Side-chain edits in a nanobody designed against RsfS

The target is ribosomal silencing factor RsfS from a Bacteroidota bacterium.

Target sequence: MSKRAAPAKTALPTAERLALVQEVLASKKVEDILSLDLRSLGYLLCDYFVIGTAESDRQAQAAVDGILTRLKEVEGPLDSYRVEGYEVGQWILLDLGDIIVHVQQPEVRRYYRLEELWGDAKQYPYA

Starting nanobody, numbered sequentially: QVQLVESGGGLVQPGGSLRLSCAASGFTFFVAIMSWVRQAPGEGFEWVSSIITPRNTRDGDSAKGRFTTSRDDAKNTLYLQMSNLQPEDTGVYYCATEGPSDSGVGLASWGQGTQVTVSS

However plausible, the structures and binding effects described here are predictions, not measurements.

The first trial changes the binder's glycine 99 to aspartate, in CDR3, and predicted affinity is reduced. The glycine only grazes the target's Trp91, whereas the aspartate sits near the target's Glu84, which may repel it. The binder's Asp102 also loses its contacts with target Gly85 and Glu87.

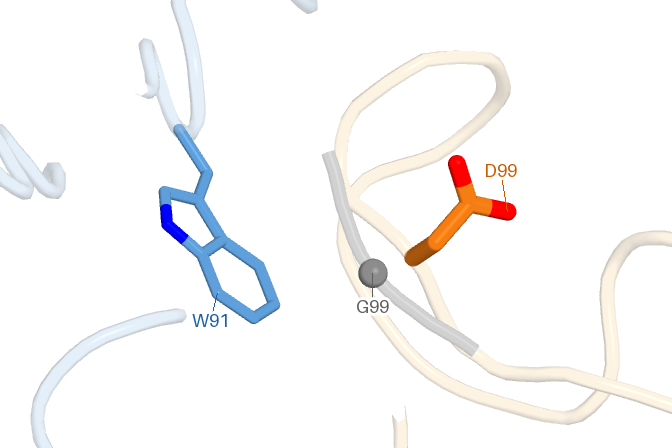
Glycine 99 to aspartate beside Trp91, with the old side chain gray, the new one orange and target residues blue. Here and below, any dashes link polar atoms that lie close in one sampled model; a bond that most other predictions lack is treated as absent in the text.

For the binder carrying glycine 26 to leucine and valine 31 to leucine, both in CDR1, predicted association is strongly disfavored relative to the best design so far. Leu26 finds no lasting contact. Val31 packs against the target's Phe49, Leu93 and His102, but Leu31 keeps only Leu93. The binder's Phe27 and Thr28 lose hydrogen bonds to target Arg82 and Glu84, suggesting that one or both leucines unseat the loop.

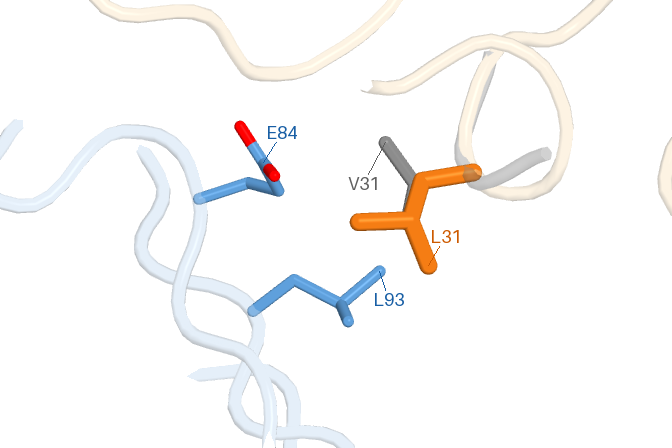
Valine 31 to leucine near target Glu84 and Leu93, with the old binder overlaid on the new pose.

Modelling places glutamate 98 to aspartate, in CDR3, above the best design so far, and the edit is kept. Glutamate only packs against the target's Tyr112; aspartate also hydrogen-bonds to it. The shorter side chain probably positions the carboxylate better, outweighing a lost hydrogen bond between binder Asp73 and target Tyr43.

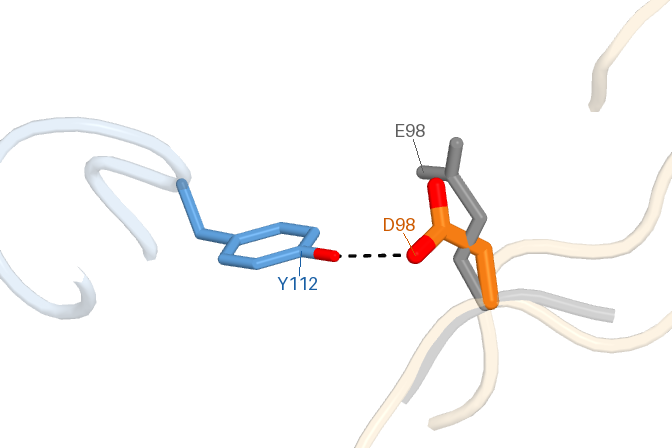
Glutamate 98 to aspartate beside target Tyr112.

Bearing valine 31 to isoleucine and glycine 99 to phenylalanine, the binder is predicted to bind much less strongly. Beforehand, Val31 rests on the target's Phe49, Leu93 and Ile100, and Gly99 brushes its Trp91 and Tyr112. The edited binder has no reliable placement, so crowding by either larger residue is only a conjecture.

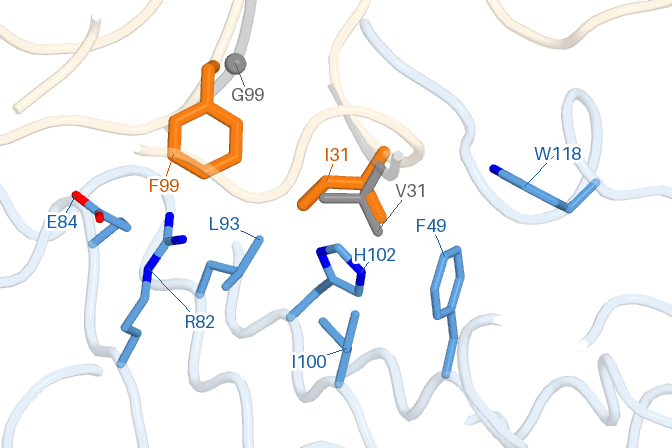
Valine 31 to isoleucine and glycine 99 to phenylalanine, with target residues including Phe49, Leu93 and Ile100.

With phenylalanine 27 to tyrosine in CDR1 and isoleucine 52 to proline in CDR2, predicted engagement is better than for the best design so far, and both edits are carried forward. Tyr27 retains the backbone hydrogen bond to target Arg82, and Pro52 the packing on target Leu117. Nearby contacts adjust, with binder Thr28 reaching target Leu93, but the contacts do not clearly explain the gain or assign it to either edit.

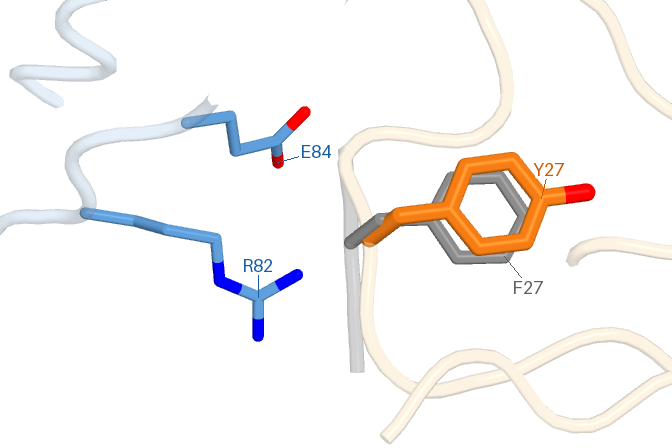
Phenylalanine 27 to tyrosine near target Arg82 and Glu84.

For glycine 26 to leucine with tyrosine 27 to glutamine, the model expects binding to fall. Leu26 gives up glycine's faint touch on target Arg82, and Gln27 packs against that arginine without the backbone hydrogen bond. Binder Thr28 loses its backbone bond to target Glu84, as it does in the earlier leucine 26 trial. Glycine may permit a loop shape these bonds need, although leucine 26 is never tested alone.

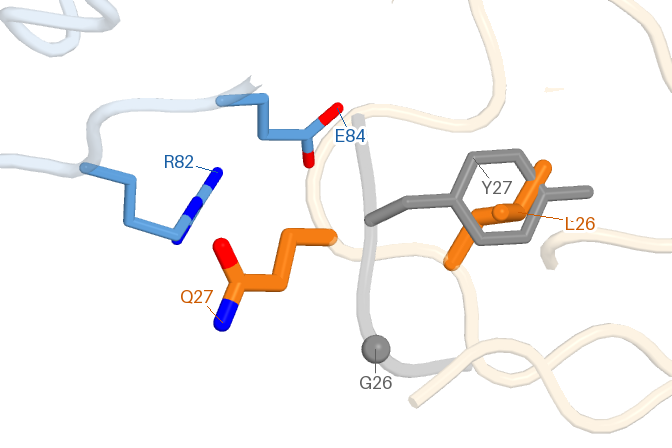
Tyrosine 27 to glutamine and glycine 26 to leucine near target Arg82 and Glu84.

Predicted affinity after arginine 58 to lysine, in CDR2, is essentially unchanged, and arginine stays. Neither residue makes lasting contact with the target, and the positive charge is preserved.

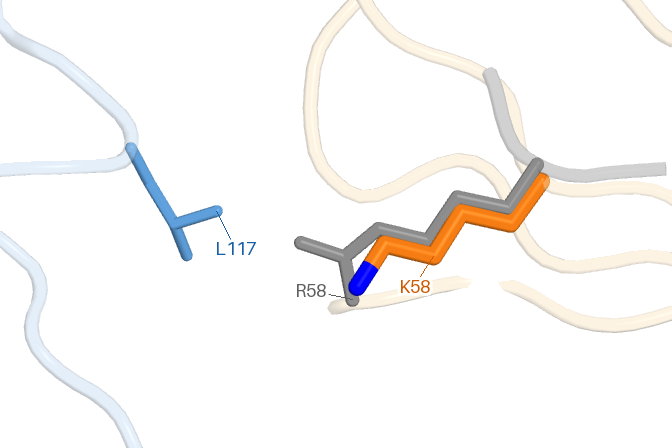
Arginine 58 to lysine, shown with target Leu117.

For the binder carrying aspartate 98 to isoleucine, modelled association is far less favorable than for the best design so far. Isoleucine still packs on the target's Tyr112, but its hydrocarbon side chain cannot hydrogen-bond. Since glutamate also packs without bonding and also trails aspartate, a well-placed polar group appears to matter here.

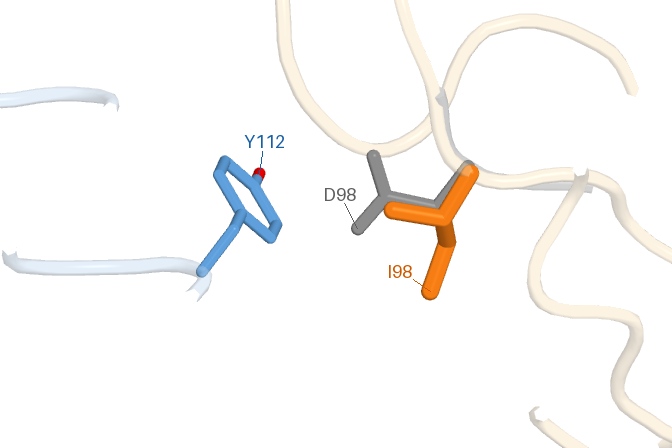
Aspartate 98 to isoleucine beside target Tyr112.

The prediction for valine 31 to alanine puts it above the best design so far, and alanine is kept. Valine packs against the target's Phe49, Leu93 and His102, while alanine only skims Phe49, Leu93 and Ile100. Binder Thr28 shifts its packing from target Leu93 to Asp95. A smaller residue may let CDR1 settle more comfortably, consistent with the poor showing of the pairs containing leucine or isoleucine here.

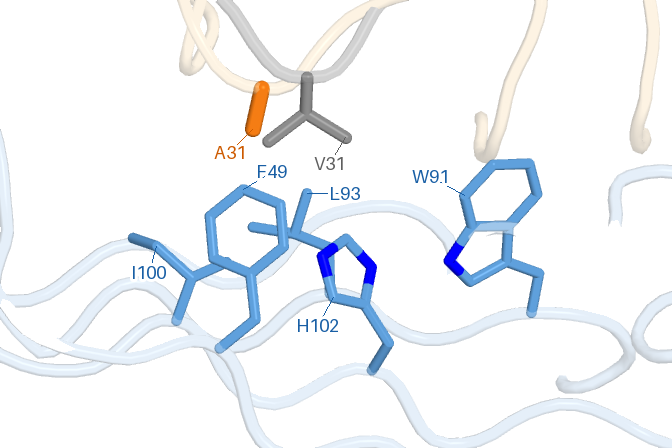
Valine 31 to alanine among target Phe49, Trp91, Leu93, Ile100 and His102.

Bearing phenylalanine 30 to tryptophan and aspartate 98 to isoleucine, the binder is expected to bind far more weakly. Phe30 sits against the target's Tyr43, Leu45, Cys46 and Ile100, but the pose shifts and Trp30 lies on Arg82, Val83, Glu84 and Leu93. CDR1 loses hydrogen bonds to target Arg82, Glu84 and Asp95, and Ile98 again lacks the bond to target Tyr112. Tryptophan may be too bulky, but isoleucine 98 is very costly alone, so tryptophan's share is uncertain.

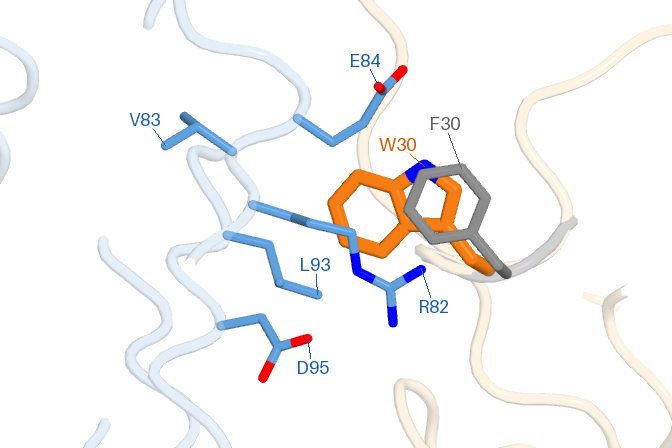
Phenylalanine 30 to tryptophan near target Arg82, Val83, Glu84, Leu93 and Asp95, with the old binder overlaid on the new pose.

With glycine 99 to aspartate placed in the updated binder, the target is predicted to be engaged less well than by the best design so far. Aspartate keeps glycine's light touch on target Trp91 but not on Tyr112. Binder Val105 leaves target Gln90 and Trp91 and picks up Tyr111, suggesting that a side chain at 99 distorts CDR3.

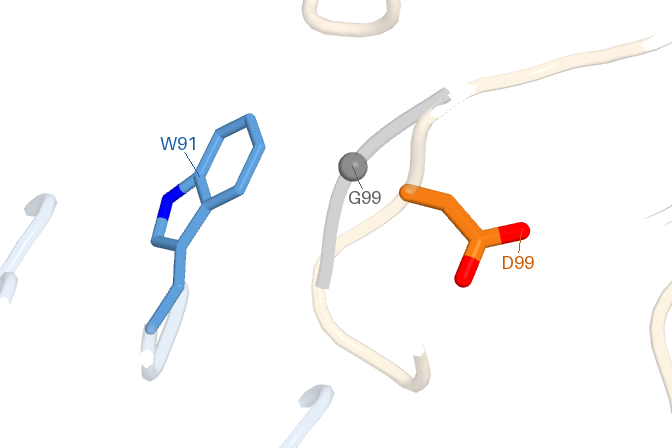
Glycine 99 to aspartate beside target Trp91.

For proline 100 to serine with valine 105 to glycine, both in CDR3, the model expects binding to fall sharply. Pro100 packs on the target's Glu84, Trp91 and Leu93, and Val105 on its Gln90, Trp91, Val108 and Tyr112. Their replacements make only glancing contacts. Lost nonpolar packing around Trp91 is the likely cause, though the two contributions cannot be separated.

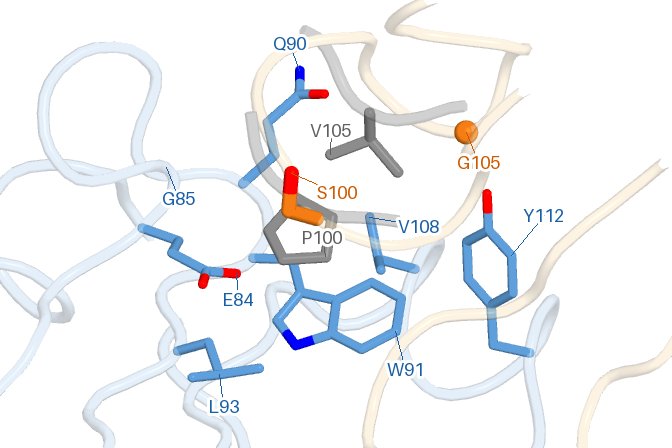
Proline 100 to serine and valine 105 to glycine, with target residues including Trp91, Leu93, Val108 and Tyr112.

Computed affinity after glycine 99 to leucine and aspartate 102 to glutamate is reduced. Leu99 merely brushes target Glu84 and Trp91, and binder Val105 again leaves Gln90 and Trp91, so the disturbance seems not to require a charge at 99. Asp102 hydrogen-bonds to the target backbone at Tyr86 and Glu87, whereas the longer Glu102 only grazes Val88. Either edit could account for the decline.

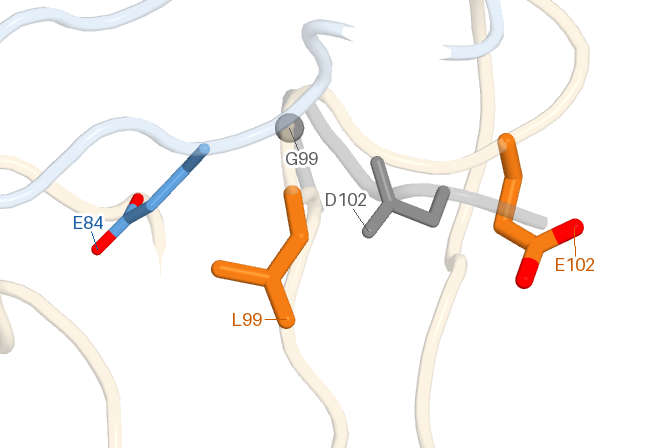
Aspartate 102 to glutamate and glycine 99 to leucine, with target Glu84 and the old binder overlaid on the new pose.

For the binder carrying asparagine 56 to histidine, in CDR2, predicted association is on par with the best design so far, and asparagine stays. Its hydrogen bond to the backbone of target Leu117 gives way to a faint contact, perhaps offset by new packing of binder Arg55 on target Leu41.

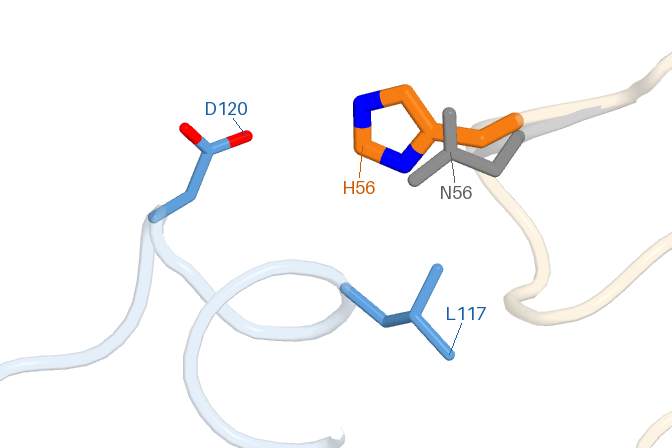
Asparagine 56 to histidine near target Leu117 and Asp120.

Modelling places phenylalanine 30 to methionine about level with the best design so far, and phenylalanine stays. Methionine keeps the target's Leu45, Cys46 and Ile100 and trades Tyr43 for Phe49. A flexible hydrophobic chain apparently serves this patch as well as a ring.

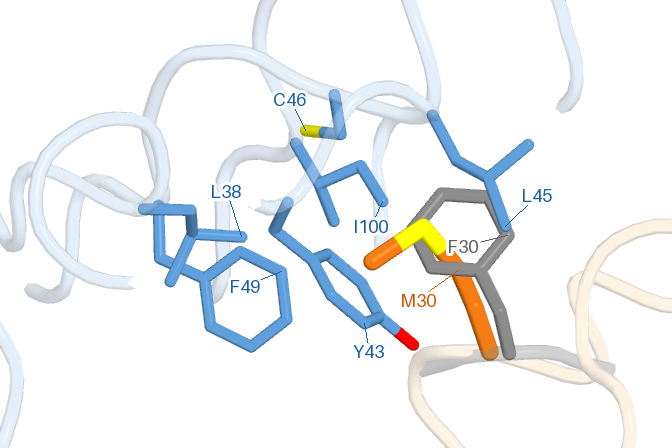
Phenylalanine 30 to methionine among target Leu38, Tyr43, Leu45, Cys46, Phe49 and Ile100.

The best design overall combines phenylalanine 27 to tyrosine, valine 31 to alanine, isoleucine 52 to proline and glutamate 98 to aspartate. It has a confidently modelled interface and is predicted to bind far better than the start.

Final sequence: QVQLVESGGGLVQPGGSLRLSCAASGYTFFAAIMSWVRQAPGEGFEWVSSIPTPRNTRDGDSAKGRFTTSRDDAKNTLYLQMSNLQPEDTGVYYCATDGPSDSGVGLASWGQGTQVTVSS

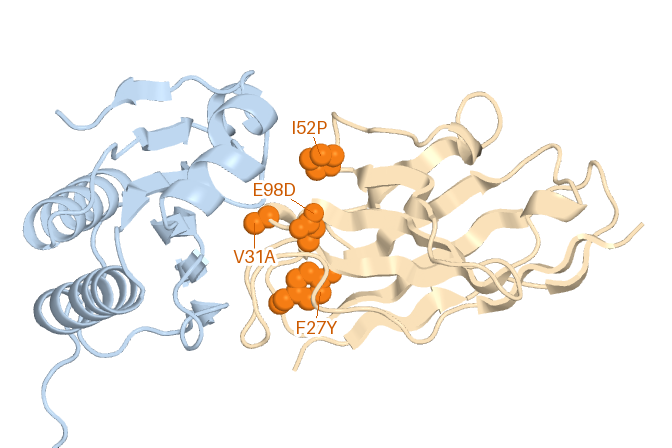
The final complex, with the target pale blue, the binder pale orange and side chains that differ from the start as orange spheres.

Against RsfS, the predictions favor nonpolar packing alongside precisely placed hydrogen bonds. In CDR1, they favor phenylalanine or methionine at 30 against the target's Leu45, Cys46 and Ile100, a small residue at 31, and Tyr27 and Thr28 bonding to target Arg82, Glu84 and Asp95. In CDR3, they favor short acidic side chains at 98 and 102, reaching target Tyr112 and the Tyr86–Glu87 backbone, with Pro100 and Val105 packed around target Trp91. CDR2 rests on target Leu117 and Trp118 through Pro52 and Thr53, and its Arg55 pairs with target Asp120, while 56 and 58 tolerate the edits tried.

The predictions most clearly discourage isoleucine at 98 and aspartate at 99. On the weaker evidence of paired edits, they also discourage other replacements of glycines 26 and 99, added bulk at 30 or 31, a longer side chain at 102, and trimming 100 and 105.